# Reshaping a nanobody against an archaeal Roadblock protein

The target is a Roadblock/LAMTOR2 domain-containing protein from Archaea. Our nanobody sits at a site where an exposed beta strand runs beside a helix, with hydrophobic and acidic side chains close together.

Target sequence: MLTRLLSNIDGVKACLLSREGEIVGGYGDGNITLFHQAMKMASDLKFGTVEEMWFEGNLTTVVATIRGGSSLWLTSDVLPVGRLSHEARSLRPIIEDLIEV

Starting nanobody: QVQLVESGGGLVQAGGSLRLSCAASGSTFPLYGMGWYRQAPGKQRELVAAIYSDGRIDYGDFVKGRFTISRGNAKNTVYLQMNSLSVEDTAVYYCAALYPVAQGMFGLYWGQGTQVTVSS

Co-folded model of the target and the binder:
Amino acid sequence: MLTRLLSNIDGVKACLLSREGEIVGGYGDGNITLFHQAMKMASDLKFGTVEEMWFEGNLTTVVATIRGGSSLWLTSDVLPVGRLSHEARSLRPIIEDLIEV
Amino acid sequence: QVQLVESGGGLVQAGGSLRLSCAASGSTFPLYGMGWYRQAPGKQRELVAAIYSDGRIDYGDFVKGRFTISRGNAKNTVYLQMNSLSVEDTAVYYCAALYPVAQGMFGLYWGQGTQVTVSS
């Protein structure tokens, strides 16, 4: 079920689920260190709970936090960040139902 | 949209120094921070240095006091002074800016990168 949900998505170069700093599903390449560094930045500045991070440049990545310390990564070189954010928001509740405690 | 203009990369001998500059332009909100990341071939992009709007500074573990990030007098300008360079510092260096998107949502924008090449 989770494997099928995270299978090749049109225009999405990587779709990864991580848990506690390790990739647990999906395809493509991710940068877990980059996410943890960005989360530390937000925490150090006391911005409260971070729900989403956007990484923009030649490649665009959206990282959405998932209940239970997981994160969902979507990367594209063709889709705009808003589209990736929409995809992440659509997937979050479905993933959260599948990884229940 | 935030636009980042990087300069100062190039070829340098081991043991030498370079100074990178980055200016952020565009509109909207004050940036939450600016900094530098780097990516060598076959490696993941990693933090070099960041300076935040409240004045705090972070360095990557590999920096070990060799690099210094500073804020310029011009708004949204940062410098990276790189000393005691070694071949292992060869990479594309990216300026980065941390910006607000919405409540609970943050963005990190990258520049195009500037190549730093250290020869032995």

Every structure and outcome here is a model's prediction, untested by experiment. Residues are numbered sequentially along each chain, not by an antibody scheme.

At the start, the binder's CDR3 loop pairs backbone to backbone with target residues E51 to E56. Its framework and CDR2 cover the helix, and CDR1 touches target F47. Each mutant is compared with the baseline, the best design so far.

## Y to F at position 99

When Y to F is introduced at binder position 99, the predicted complex is weaker. The tyrosine, in CDR3, hydrogen-bonds to target E56, while phenylalanine finds no lasting contact. The two differ only by a hydroxyl, so that bond probably matters. The tyrosine stays.

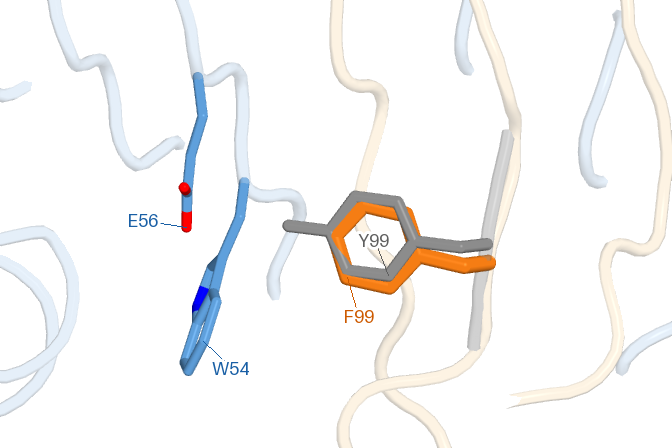
Y to F at position 99, with the old side chain gray, the new one orange, and target W54 and E56 blue. Only one of the repeated predictions is pictured each time, with dashes for its possible hydrogen bonds; the discussion ignores those that don't recur across predictions.

## A to R at position 102, M to T at position 105

With A to R at position 102 and M to T at position 105, both in CDR3, predicted binding improves. Alanine has no stable partner, but arginine forms a salt bridge with target E52 and a hydrogen bond to S85, despite the like charge of target R89 nearby. Threonine rests against target E52 and W54, as methionine does, and binder L98 gains contact with target L45.

The salt bridge is a plausible source of the gain, though the changes arrive together and neither can claim it alone. Both enter the baseline.

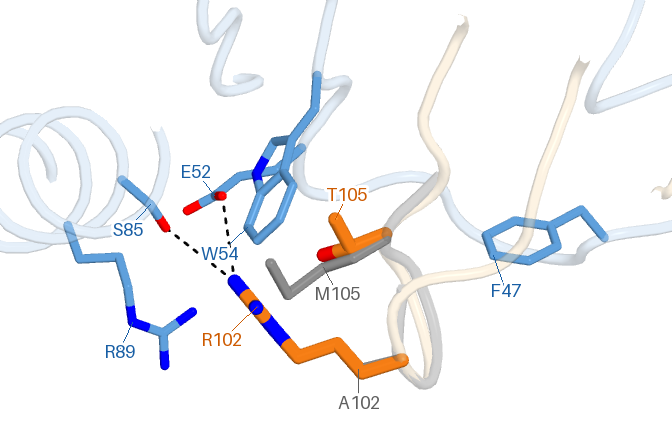
A to R at position 102 and M to T at position 105, with target F47, E52, W54, S85 and R89.

## R to H at position 56, V to F at position 101

The binder takes R to H at position 56 and V to F at position 101, and its predicted affinity falls. In CDR2, R56 lies against target D44 and hydrogen-bonds to its backbone; in CDR3, V101 touches target W54. Neither replacement holds a contact, and binder R102 loses its bond to target S85. Extra packing by binder F106 on target M41 and L45 apparently cannot compensate, and the pair is dropped.

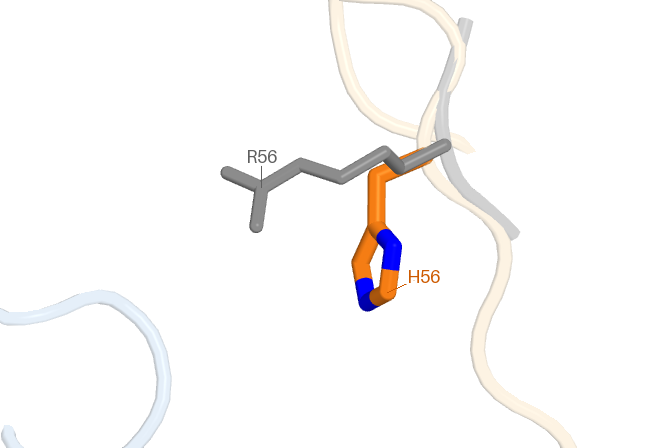
R to H at position 56, with the old binder laid onto the new pose and no target residue near enough to draw.

## Y to H at position 99

With Y to H at position 99, the modelled complex is weaker. Histidine can form hydrogen bonds, yet it does not keep the one to target E56. Taken with the phenylalanine result, this suggests the position needs both tyrosine's reach and its polar tip.

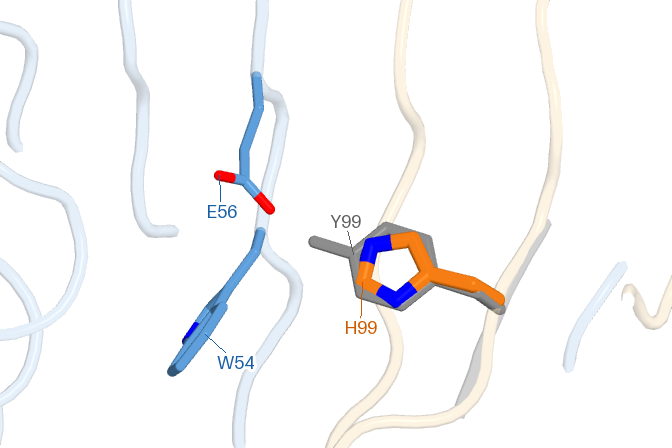
Y to H at position 99, with target W54 and E56.

## G to L at position 104

Putting G to L at position 104 into the baseline weakens predicted binding. Leucine preserves glycine's backbone bonds to target E51 and E52 and adds packing on E51, so the contacts do not explain the loss. Perhaps this part of CDR3 needs a backbone shape that glycine adopts more easily.

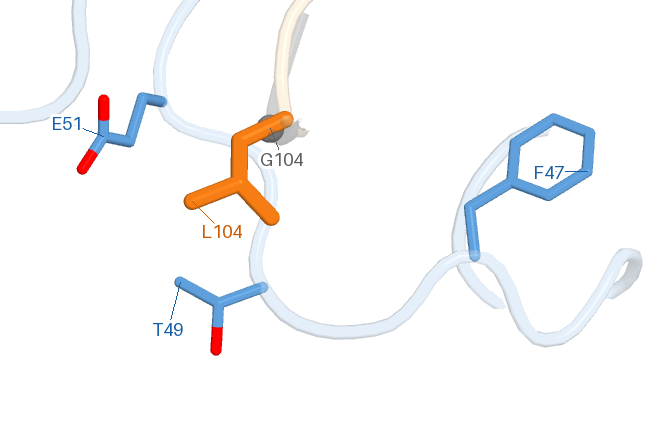
G to L at position 104, with target F47, T49 and E51.

## F to I at position 106

After F to I at position 106, computed affinity holds steady. Phenylalanine nestles among target A42, F47, V50 and M53. Isoleucine touches only F47 and M53 but keeps the backbone bonds to E52 and W54. A smaller hydrophobic side chain seems adequate, though with no gain the baseline keeps F106.

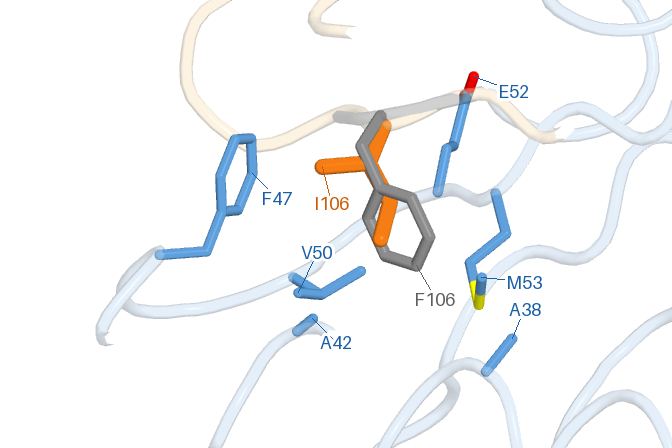
F to I at position 106, with target A42, F47, V50 and M53 among its neighbours.

## Y to E at position 109

When Y to E is introduced at position 109, the predicted complex is far weaker. The CDR3 tyrosine lies against target E56, and glutamate replaces that packing with a negative charge beside another. Repulsion is the likely problem. Farther away, binder L47 loses its backbone hydrogen bond to target Q37, and binder D58 its salt bridge to target K40.

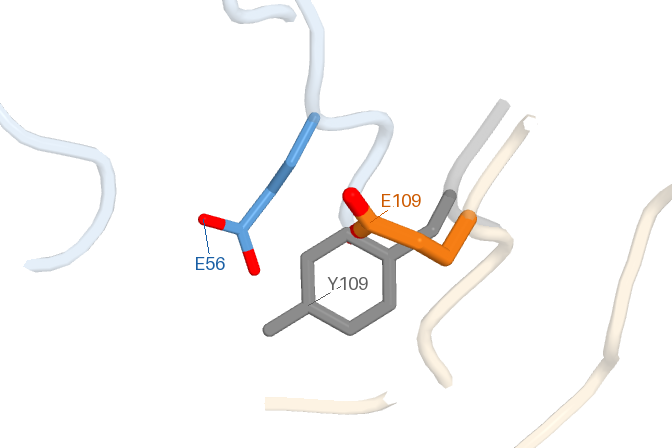
Y to E at position 109, with target E56.

## T to H at position 105

With T to H at position 105 in the baseline, modelled binding weakens. Threonine touches target E52 and W54, whereas histidine touches E51 and E52. Binder R102 also loses its links to target E52 and S85, suggesting that the bulkier ring disturbs the surrounding loop.

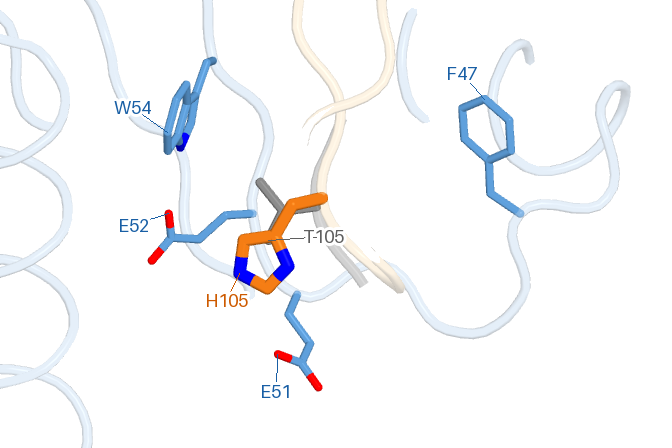
T to H at position 105, with target F47, E51, E52 and W54.

## R to A at position 102, L to F at position 108

The binder takes R to A at position 102 and L to F at position 108, and its expected affinity falls. Alanine gives up arginine's bonds to target E52 and S85. Phenylalanine keeps leucine's backbone pairing and its packing on target M41 and F55, and adds A38. Losing arginine looks the likelier cause, but this mutant cannot separate the two. Neither change is kept.

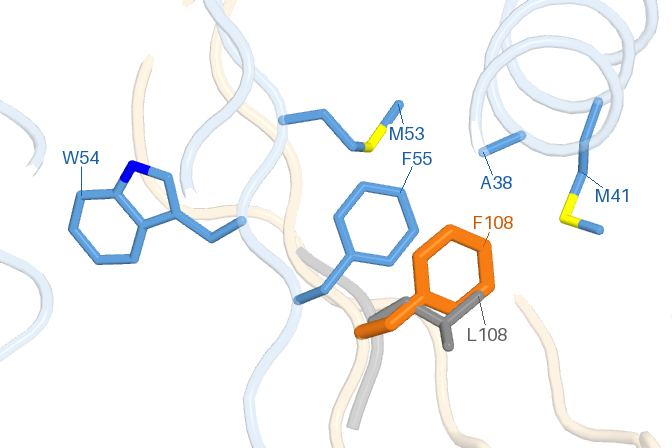
L to F at position 108, with target A38, M41, M53, W54 and F55.

## R to Y at position 102, G to Y at position 107

With R to Y at position 102 and G to Y at position 107, the computed complex is much weaker. Binder Y102 hydrogen-bonds to target R89 in place of arginine's links to E52 and S85. Where glycine only grazes target W54, Y107 presses against W54 and E56 and hydrogen-bonds to the latter. Meanwhile binder Y99 loses its own bond to E56, so the new contacts may be displacing more useful ones.

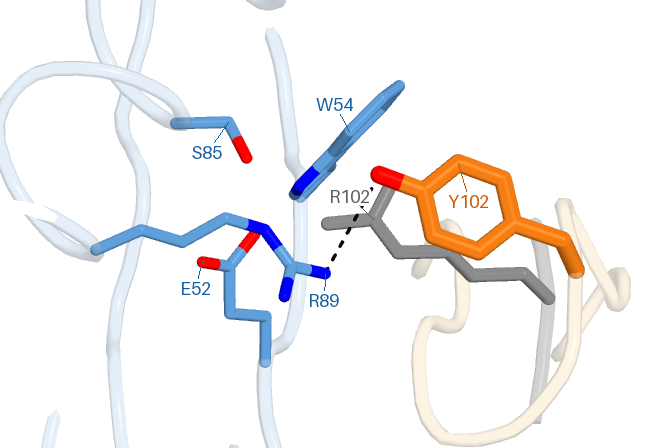
R to Y at position 102, with target E52, W54, S85 and R89.

## S to Y at position 53

Introducing S to Y at position 53 leaves predicted binding essentially unchanged. This CDR2 serine has no persistent contact, and tyrosine merely brushes target L45. The ring seems to add little at the rim of the interface, and serine stays.

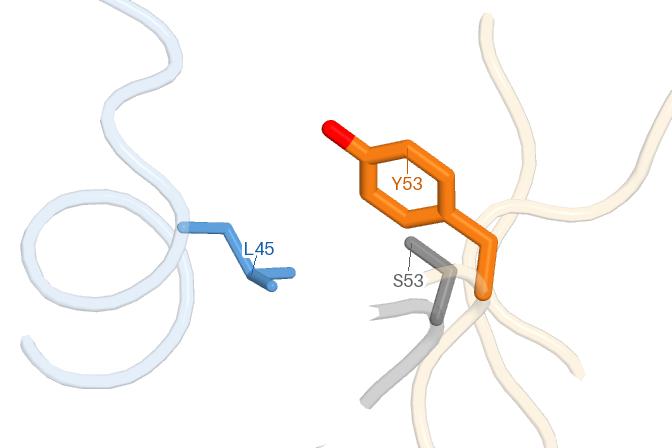
S to Y at position 53, with target L45.

## T to H at position 105, G to V at position 107

After T to H at position 105 and G to V at position 107, predicted affinity falls sharply. In the baseline, T105 rests on target E52 and W54, and G107 skims W54. The mutant cannot be placed reliably on the target, so its contacts are unknown. Histidine alone does less predicted harm, which suggests that valine adds a penalty, perhaps by crowding the paired strands.

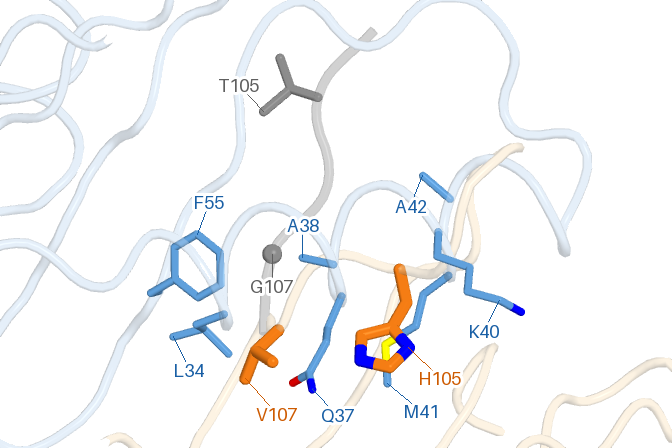
T to H at position 105 and G to V at position 107, laid onto the baseline's pose, with target residues including Q37, A38, M41 and F55.

## T to Q at position 105

When T to Q is introduced at position 105, the modelled complex is weaker. Glutamine keeps contact with target E52 but not W54, and binder R102 loses its bond to target S85. As with histidine, a larger polar side chain seems a poorer fit against the tryptophan.

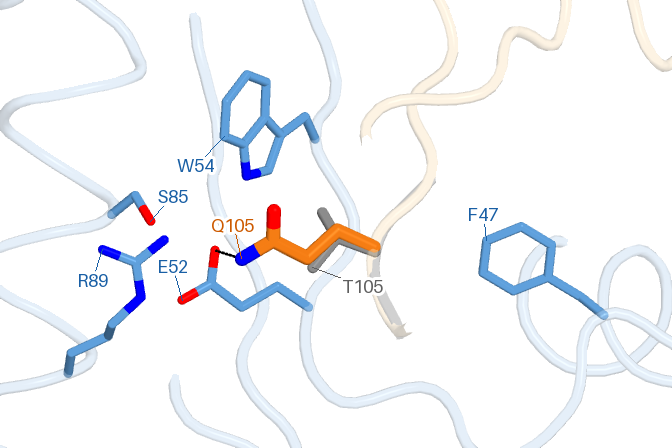
T to Q at position 105, with target F47, E52, W54, S85 and R89.

## S to I at position 53

With S to I at position 53 in the baseline, computed binding weakens. Isoleucine gains only a glancing touch on target F47, while binder L98 parts from target L45. That contact also disappears with tyrosine here, at no clear cost, so the contacts leave this result unexplained.

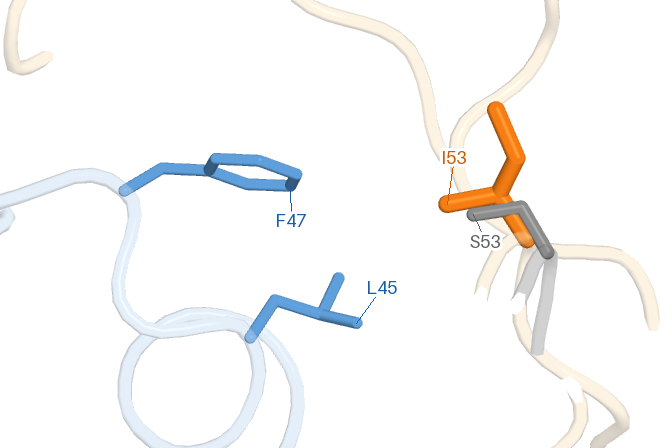
S to I at position 53, with target L45 and F47.

## L to H at position 108

The binder takes L to H at position 108, and its predicted affinity rises. Histidine keeps the backbone bonds to target W54 and E56 and the packing on F55, while trading M41 for A38.

Its neighbours shift too. Binder L47 now touches target M41, binder R102 touches target W54, and binder R45 regains a backbone hydrogen bond to target N31. In exchange, binder L98 leaves target M41 and L45, and binder D58 loses its salt bridge to target K40. The flat ring may help the framework settle against the helix. This mutant becomes the baseline.

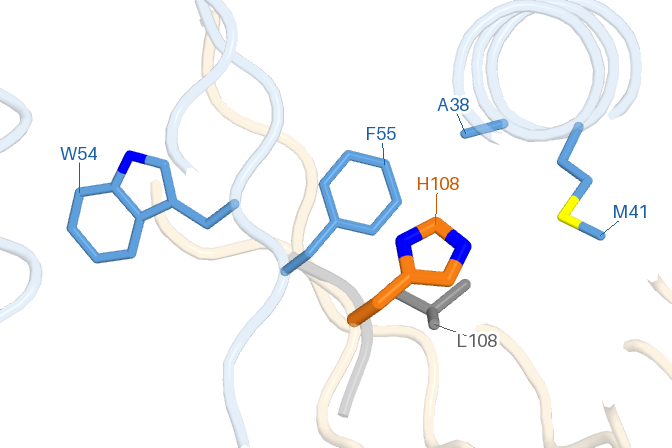
L to H at position 108, with target A38, M41, W54 and F55.

## Y to G at position 32

With Y to G at position 32, the predicted complex is far weaker. The CDR1 tyrosine covers target L45 and F47, while glycine scarcely reaches L45. Binder P100 picks up contact with target F47, but apparently cannot replace the ring on this hydrophobic patch.

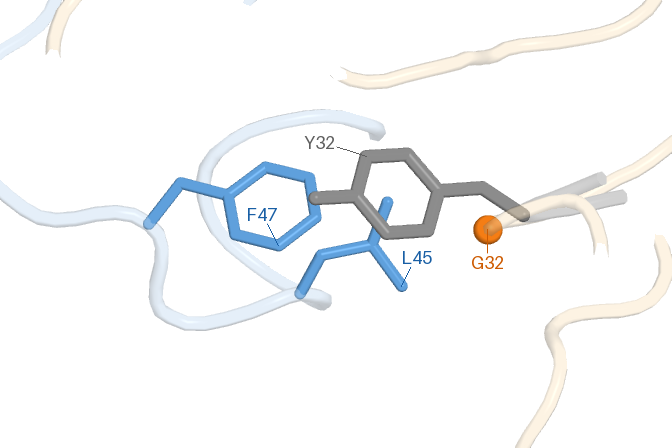
Y to G at position 32, with target L45 and F47.

## The resulting nanobody

The best design carries A to R at position 102, M to T at position 105 and L to H at position 108. It is predicted to bind far better than the start, with a confidently modelled interface.

Final sequence: QVQLVESGGGLVQAGGSLRLSCAASGSTFPLYGMGWYRQAPGKQRELVAAIYSDGRIDYGDFVKGRFTISRGNAKNTVYLQMNSLSVEDTAVYYCAALYPVRQGTFGHYWGQGTQVTVSS

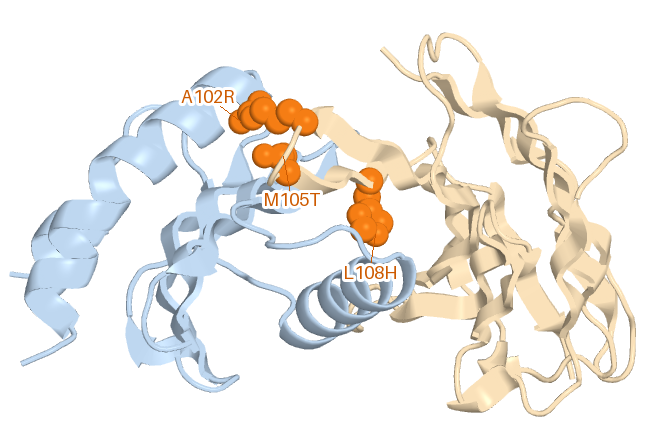
The final complex, with the target pale blue, the binder pale orange and the changed side chains as orange spheres.

## What this target wants

The predictions favor a CDR3 that pairs with the target's exposed strand through binder positions 104, 106, 108 and 110. Along that stretch they prefer glycine at 104, compact threonine at 105, a hydrophobic side chain such as phenylalanine or isoleucine at 106, and histidine at 108. Glycine looks safest at 107, though its replacements appear only alongside other changes.

Around the strand, the models favor tyrosines at binder positions 99 and 109 against target E56, probably arginine at 102 against target E52, and tyrosine at 32 over target L45 and F47. They argue against a negative charge beside target E56, larger polar residues at binder position 105, and stripping the ring from position 32. Added bulk at 53 brings no predicted benefit, and replacing binder R56 and V101 together carries a predicted cost.